Binder design review: a minibinder for a Lutispora DUF3795 protein

The target is a DUF3795 domain-containing protein from Lutispora sp.

Target sequence: MNYKLLGVCGLYCGACNHYQASLTQNAHLLQELLQKDKTVEEPTCQGCRSDRLYSHCSECKIRECTEDKGIDHCGDCTDAPCEMLRNFQSDGRAHHLDVMHNLAELKEQGCEEWLKKQELKWKCQCGASHSWYEAECHLCGSPFDFYYK

Starting binder sequence: SREREEAEKELERLHVATMDIAANGASLEDMKAVKKDILKFMRDQIEYVSEEEQALARLLYIIIDALIQAAQ

All structures and binding effects described here are computed predictions rather than measurements.

Variant 1. The binder's mutations are Ser1 to Asn, Arg43 to Lys and Ala66 to Ser. Only Arg43, on helix 2, starts with steady contacts, lying against target Leu34 and Lys38. The model predicts improved binding, and this variant becomes the parent, the design that further mutations build on. Lys43 keeps that packing while a backbone hydrogen bond moves from target Lys38 to Gln35, and Ser66 grazes target Thr24. These small differences do not clearly explain the gain.

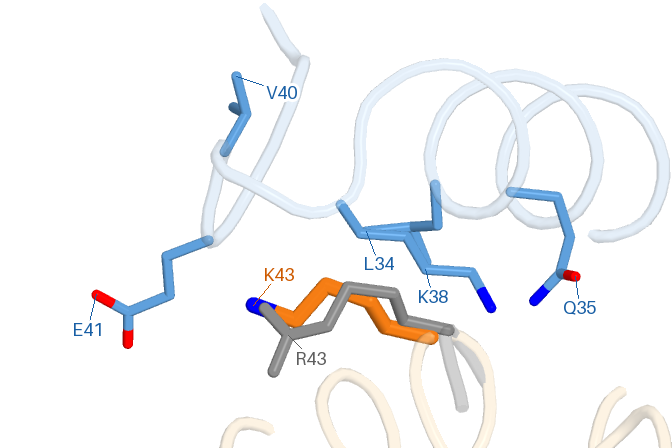
Arg43 to Lys, with the old side chain gray, the new one orange and target residues, including Leu34, Gln35 and Lys38, blue. The close-ups each come from a single predicted structure, whose polar contacts are dashed; a bond that most other predictions lack is treated as absent in the text.

Variant 2. Ile46 to Gly changes a helix 2 residue resting on target Gln31, and Leu56 to Val changes one with no lasting target contact. Relative to the parent, predicted binding deteriorates, so neither is kept. Gly46 loses the contact, the binder shifts, and its Met42 also leaves target Gln31. Glycine offers no side chain and tends to loosen helices, which makes it the likelier cause.

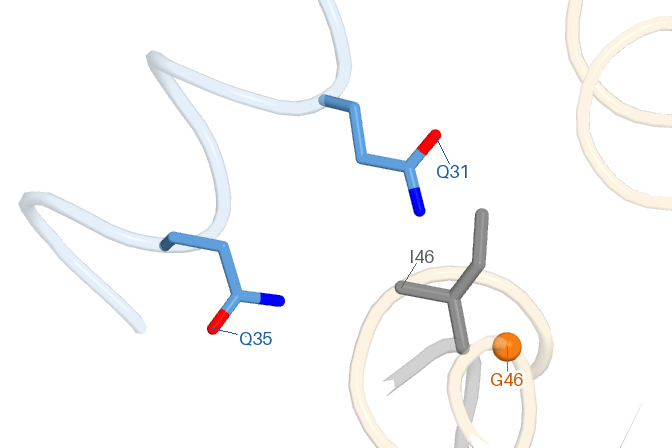
Ile46 to Gly, beside target Gln31 and Gln35.

Variant 3. This combines Leu39 to Asn, Arg58 to Asn and Tyr61 to Lys. Leu39 touches target Leu30 and Glu42. On helix 3, Tyr61 also meets target Leu30, while Arg58 lies along target Ala27 and His28 and hydrogen-bonds to Gln31. The predicted verdict is a severely impaired binder, and the parent stays. No reliable bound position emerges. Surrounding target Leu30 with more polar groups plausibly costs hydrophobic packing, though losing Arg58 may matter as much.

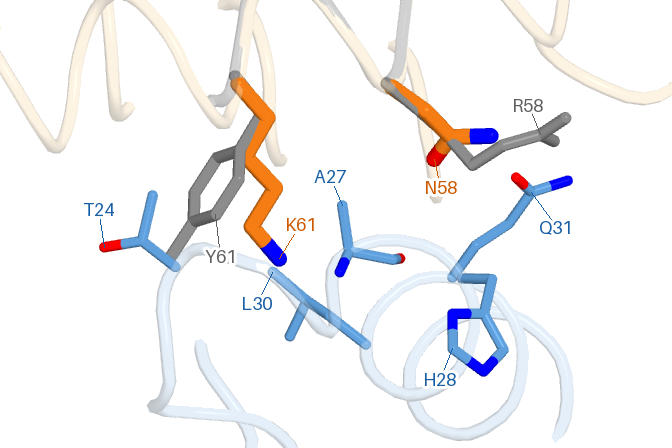
Arg58 to Asn and Tyr61 to Lys, overlaid on the parent's pose near target Ala27, His28, Leu30 and Gln31.

Variant 4. Lys43 to Tyr is paired with Gln69 to His. Lys43 sits against target Leu34 and Lys38, whereas Gln69 only brushes target Thr24. Against the parent, the pair is computed to be far worse and is dropped. The model cannot place the binder with confidence. A rigid ring may fit poorly where the flexible lysine meets the end of the target helix, but the histidine could also contribute.

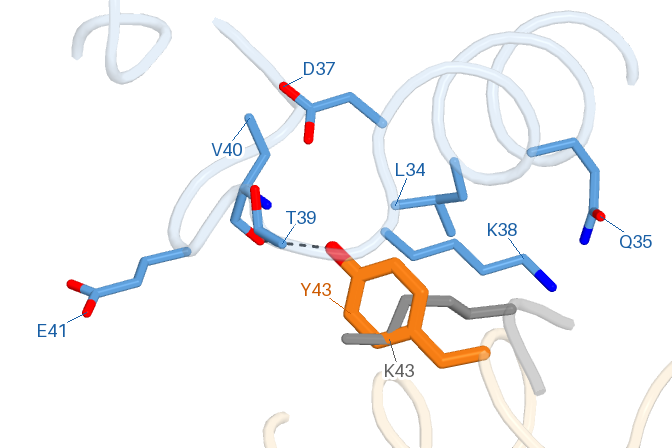
Lys43 to Tyr, with target Leu34, Gln35 and Lys38.

Variant 5. The mutations are Lys35 to Asn, Leu39 to Phe, Lys43 to Arg and Gln54 to Glu. In the parent, Lys35 forms a salt bridge with target Glu42, Leu39 and Lys43 cover target Leu30 and Leu34 respectively, and Gln54 hydrogen-bonds to target Gln31. The model returns greatly impaired binding, and the set is discarded. The complex is too uncertain to read. Arg43 is accommodated in the starting design, so suspicion falls on the other mutations or their combination.

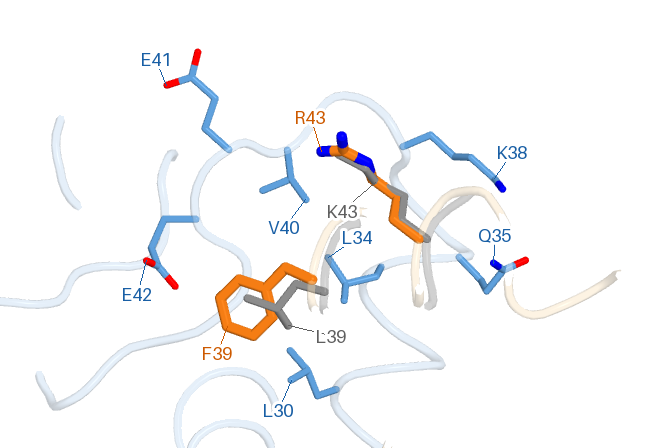
Lys43 to Arg and Leu39 to Phe, near target Leu30, Leu34, Lys38 and Glu42.

Variant 6. Lys43 to Tyr comes with Ile46 to Val, Glu47 to Ile and Gln54 to Asp. Lys43 rests against target Lys38, Glu47 forms a salt bridge with it, and Ile46 and Gln54 meet target Gln31. Expected binding deteriorates sharply from the parent, which is retained. There is no dependable pose. The missing charge pair and shorter side chains could both hurt, and a second setback with Tyr43 casts doubt on that residue without isolating it.

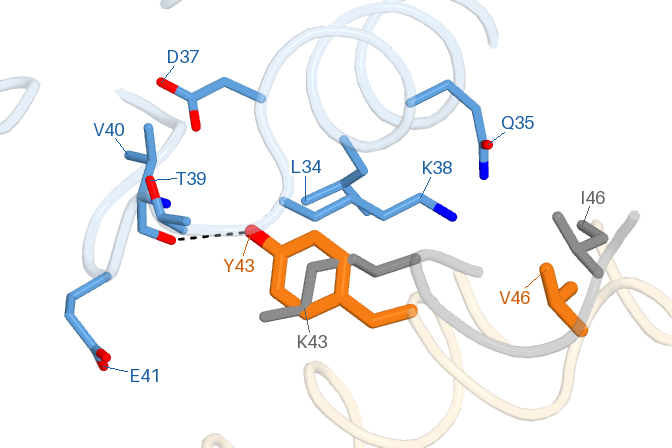
Lys43 to Tyr and Ile46 to Val, alongside target Leu34, Gln35 and Lys38.

Variant 7. Lys35 to Ala and Lys43 to Glu replace the lysines that meet target Glu42 and target Leu34 and Lys38, respectively. The computed verdict is a much poorer binder, and both lysines stay. The binding geometry is unresolved. One possible reason is electrostatic: helix 2 loses positive charge and gains a carboxylate near the target loop carrying Glu41 and Glu42.

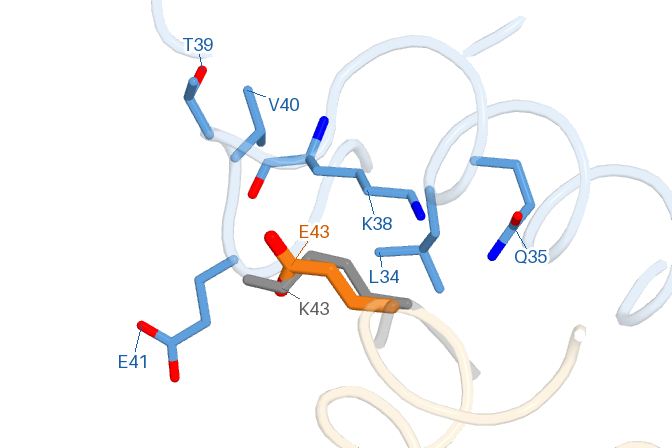
Lys43 to Glu, overlaid on the parent's pose near target Leu34, Lys38 and Glu41.

Variant 8. This carries Lys36 to Ser, Lys43 to Glu, Gln54 to Tyr and Asp65 to Leu. Lys36 pairs with target Glu41 and Lys43 lies on target Leu34 and Lys38, while Gln54 and Asp65 hydrogen-bond to target Gln31 and Thr24, respectively. The prediction is far worse than for the parent, so nothing carries forward. No trustworthy contacts emerge. The same charge shift may be at work, perhaps compounded by disrupted hydrogen bonds on helix 3.

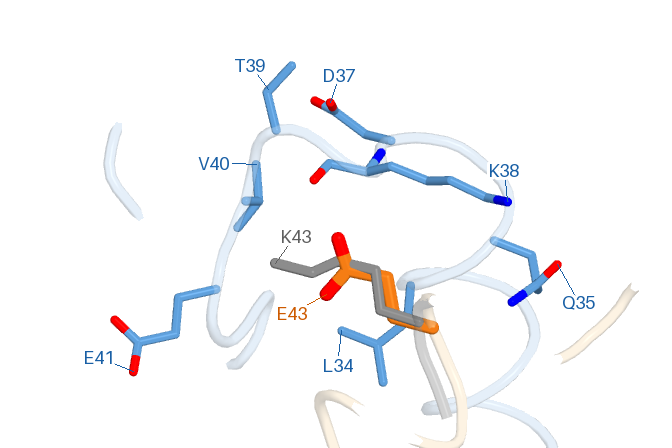
Lys43 to Glu, placed on the parent's pose among target Leu34, Asp37, Lys38 and Glu41.

Variant 9. The mutations are Ile46 to Gln, Arg58 to Val and Tyr61 to Ile. Between them, the original residues cover Ala27, His28, Leu30 and Gln31 on the target helix. Modelled binding is heavily impaired, and the parent stands. The binder's placement is uncertain. Valine and isoleucine are short and branch close to the backbone, so they probably cannot reach the surface that arginine and tyrosine cover.

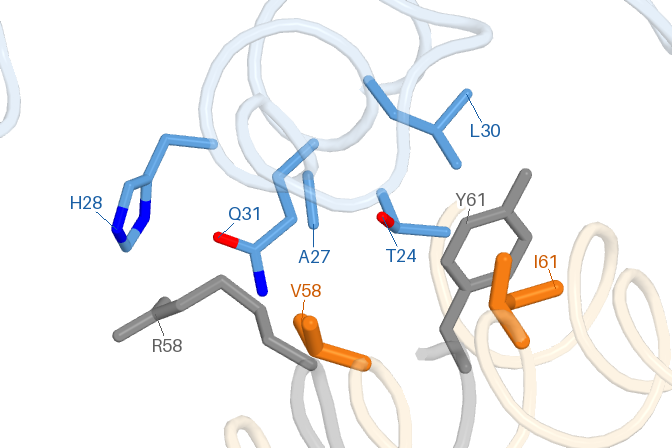
Arg58 to Val and Tyr61 to Ile, facing target Ala27, His28, Leu30 and Gln31.

Variant 10. This introduces Val16 to Thr, Met42 to Phe, Glu52 to Leu and Ile62 to Gln. Met42 lies against target Gln31 and Leu34, and Ile62 against target Thr24 and Ala27. The other two make no steady contact. Predicted binding improves, and all four mutations enter the new parent. Phe42 keeps methionine's packing partners and Gln62 touches target Thr24. Binder Ile46, Tyr61 and Asp65 gain packing against target Gln35, Ala27 and Thr24, respectively. The broad, rigid ring may seat the target helix better, although the credit belongs to the set.

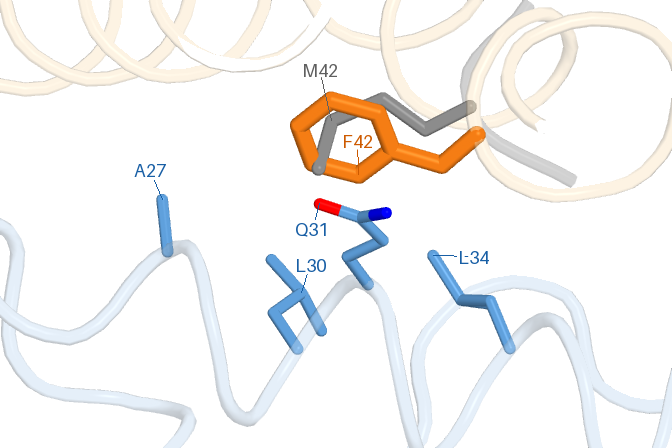
Met42 to Phe, with target Ala27, Leu30, Gln31 and Leu34.

Variant 11. Arg58 to Thr, Tyr61 to Glu and Gln69 to Val all fall on helix 3. Arg58 and Tyr61 together contact target Ala27, His28, Leu30 and Gln31, and Gln69 skims target Thr24. The modelled verdict is a greatly impaired binder, leaving the parent in place. No convincing pose is found. Threonine probably lacks the reach of arginine, and glutamate would put a charge against nonpolar target Ala27 and Leu30.

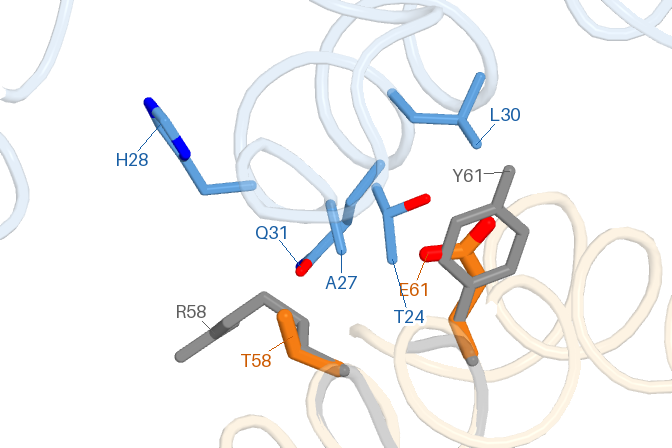
Arg58 to Thr and Tyr61 to Glu, overlaid on the parent's pose by target Ala27, His28, Leu30 and Gln31.

Variant 12. Leu39 to Phe is paired with Gln69 to Lys. Leu39 contacts target Leu30, Leu34 and Glu42, while Gln69 just reaches target Thr24. The pair is computed to be better than the parent and takes its place. Phe39 covers both target leucines, and Lys69 hydrogen-bonds to target Thr24 and the backbone of Ser22. Either the larger hydrophobic face or the new loop anchor could explain the gain. Binder Lys35 and Lys36 lose their salt bridges, which suggests these are dispensable here. Phe39 also appears in variant 5, so that loss probably reflects its companions or its different parent.

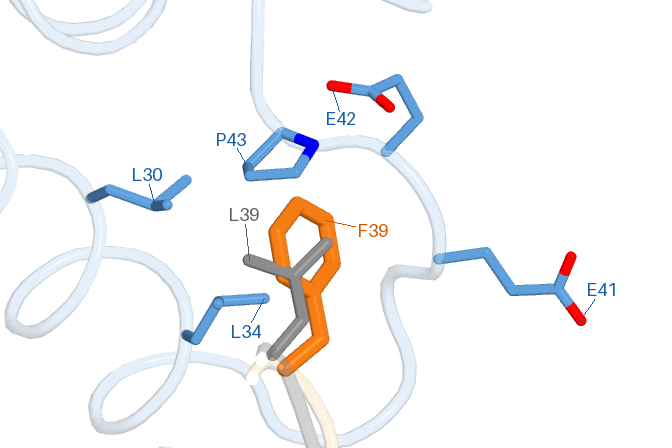
Leu39 to Phe, beside target Leu30, Leu34 and Glu42.

Variant 13. Phe39 to Gln changes the ring on target Leu30 and Leu34, and Ile46 to Arg changes the side chain on target Gln35. The model predicts severely impaired binding, and neither is adopted. New contacts cannot be assigned reliably. Both mutations make the contact face of helix 2 more polar, which likely leaves the target leucines less well buried.

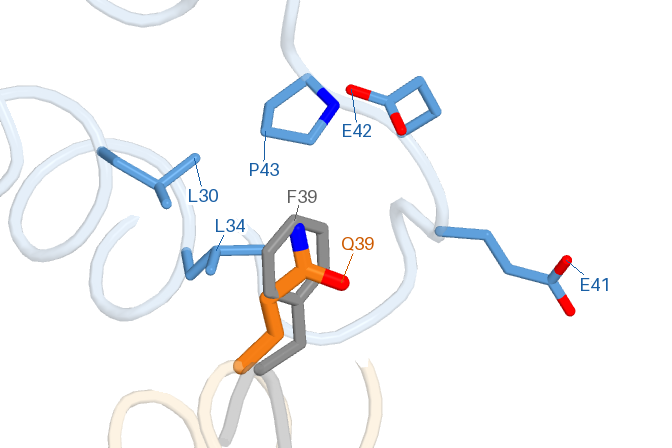
Phe39 to Gln, set on the parent's pose near target Leu30, Leu34 and Glu42.

Variant 14. This combines Phe42 to Leu, Ile46 to Ala, Arg58 to Glu and Ser66 to Phe. The first three residues line the target helix from Ala27 to Gln35, and Ser66 lightly touches target Thr24. Relative to the parent, predicted binding falls steeply, so the set is rejected. The model settles on no clear arrangement. Smaller hydrophobic residues, a reversed charge and added bulk beside the target loop are all plausible causes.

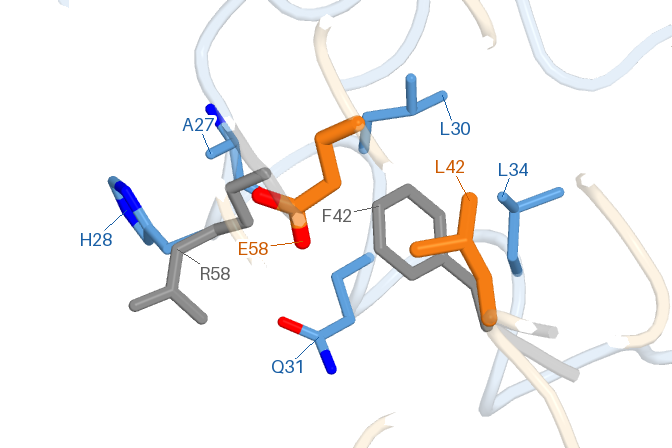
Arg58 to Glu and Phe42 to Leu, with target Ala27, His28, Gln31 and Leu34.

Variant 15. The mutations are Phe42 to Ile, Arg58 to Leu and Gln62 to Asp. Phe42 meets target Gln31 and Leu34, Arg58 meets target Ala27, His28 and Gln31, and Gln62 meets target Thr24 and Ala27. The predicted verdict is a far weaker binder, and the parent is unchanged. The pose is again doubtful. Leucine cannot reproduce arginine's side-chain hydrogen bond, and the other two replacements may be too short to preserve the packing.

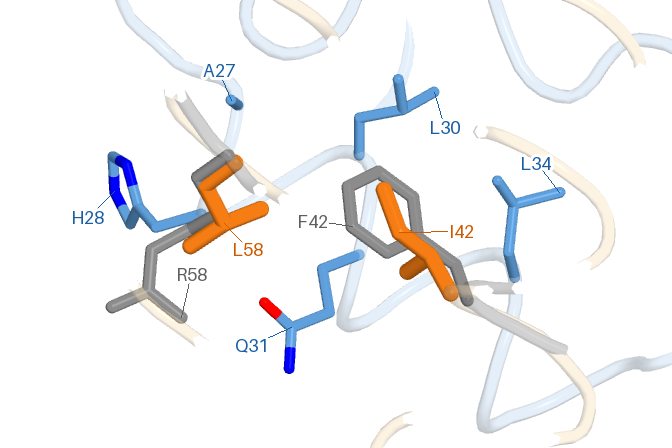
Arg58 to Leu and Phe42 to Ile, overlaid on the parent's pose near target Ala27, His28, Gln31 and Leu34.

Variant 16. This carries Phe39 to Ile, Arg58 to Met, Gln62 to Phe and Ser66 to Asp. Phe39 covers target Leu30 and Leu34, Arg58 hydrogen-bonds to target Gln31, and Gln62 and Ser66 sit by target Thr24. The variant is computed to be far worse than the parent and is set aside. In a shifted pose, Phe62 spreads over target Ser22, Thr24, Ala27 and Leu30, while Ile39 trades target Leu30 for Pro43. Met58 still lies on target Ala27 and His28, but neither it nor binder Gln54 hydrogen-bonds to target Gln31, and binder Glu47 loses its salt bridge. The new contacts apparently cannot make up for the lost ones.

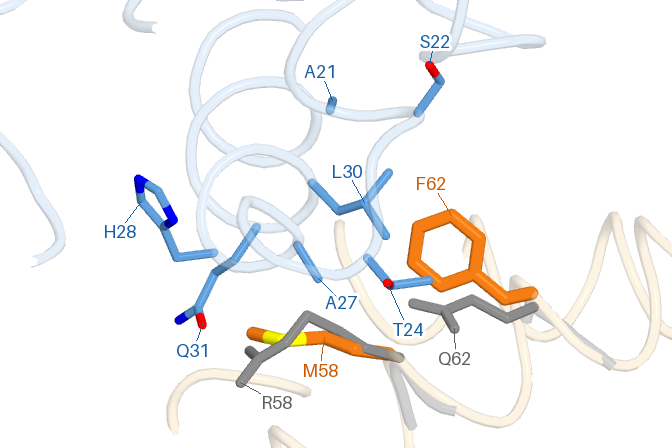
Gln62 to Phe and Arg58 to Met, with the parent overlaid on the variant's pose, near target Ser22, Thr24, Ala27 and His28.

Variant 17. Phe39 to Tyr, Ile46 to Leu and Glu47 to Thr all lie on helix 2. Phe39 rests on target Leu30 and Leu34, Ile46 touches target Gln35, and Glu47 pairs with target Lys38. The model predicts essentially unaltered binding, and the parent is kept. Tyr39 retains both leucines, reaches target Pro43 and hydrogen-bonds to target Glu42, while Leu46 spans target Gln31 and Gln35. These gains may be offset by the loss of the Glu47 salt bridge and of binder Gln54's hydrogen bond.

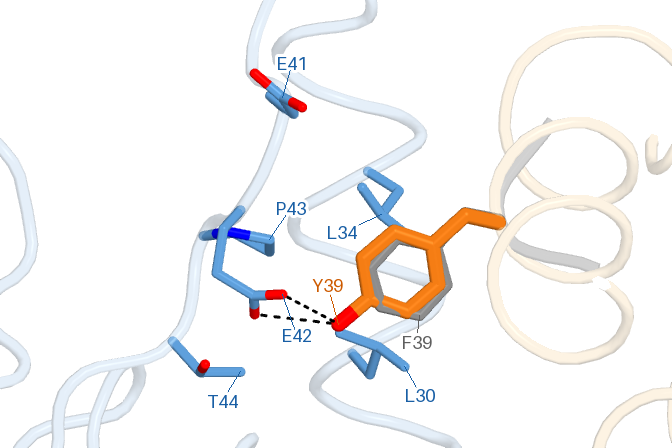
Phe39 to Tyr, beside target Leu30, Leu34, Glu42 and Pro43.

The best design overall is variant 12, which also carries the mutations of variants 1 and 10. It is predicted to bind far better than the starting design, and its interface is modelled with confidence.

Final binder sequence: NREREEAEKELERLHTATMDIAANGASLEDMKAVKKDIFKFFKDQIEYVSELEQALARLLYQIIDSLIKAAQ

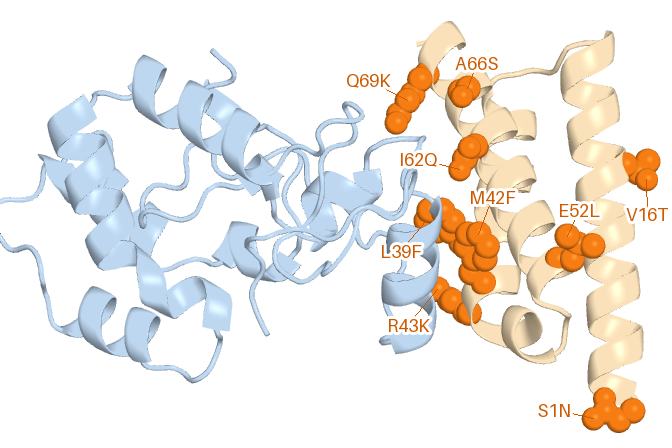
The whole final complex, with the target pale blue, the binder pale orange and side chains that differ from the start as orange spheres.

The predictions favor a binder that covers target Leu30 and Leu34 with large hydrophobic side chains and surrounds them with polar contacts. On the binder, that means aromatic rings at positions 39, 42 and 61, with isoleucine at 46 against target Gln35. Tyr39 and Leu46 appear acceptable, at least in the one combination tried.

Around this core, the favored binder has Arg58 lying along target Ala27 and His28 and joining Gln54 in hydrogen-bonding to target Gln31. Position 43 suits a long, flexible, positive side chain against target Leu34 and Lys38, with binder Glu47 pairing with that target lysine. Binder Gln62, Asp65 and Lys69 hold the target loop around Thr24. The salt bridges from binder Lys35 and Lys36 seem optional.

The predictions disfavor variants with small polar residues at binder position 39, tyrosine or glutamate at 43, glycine at 46, or a charge at 61. Every variant that replaces Arg58 or Tyr61 is predicted to fare far worse, so both are worth keeping. Because no mutation is tested alone, each of these preferences is an inference from combinations.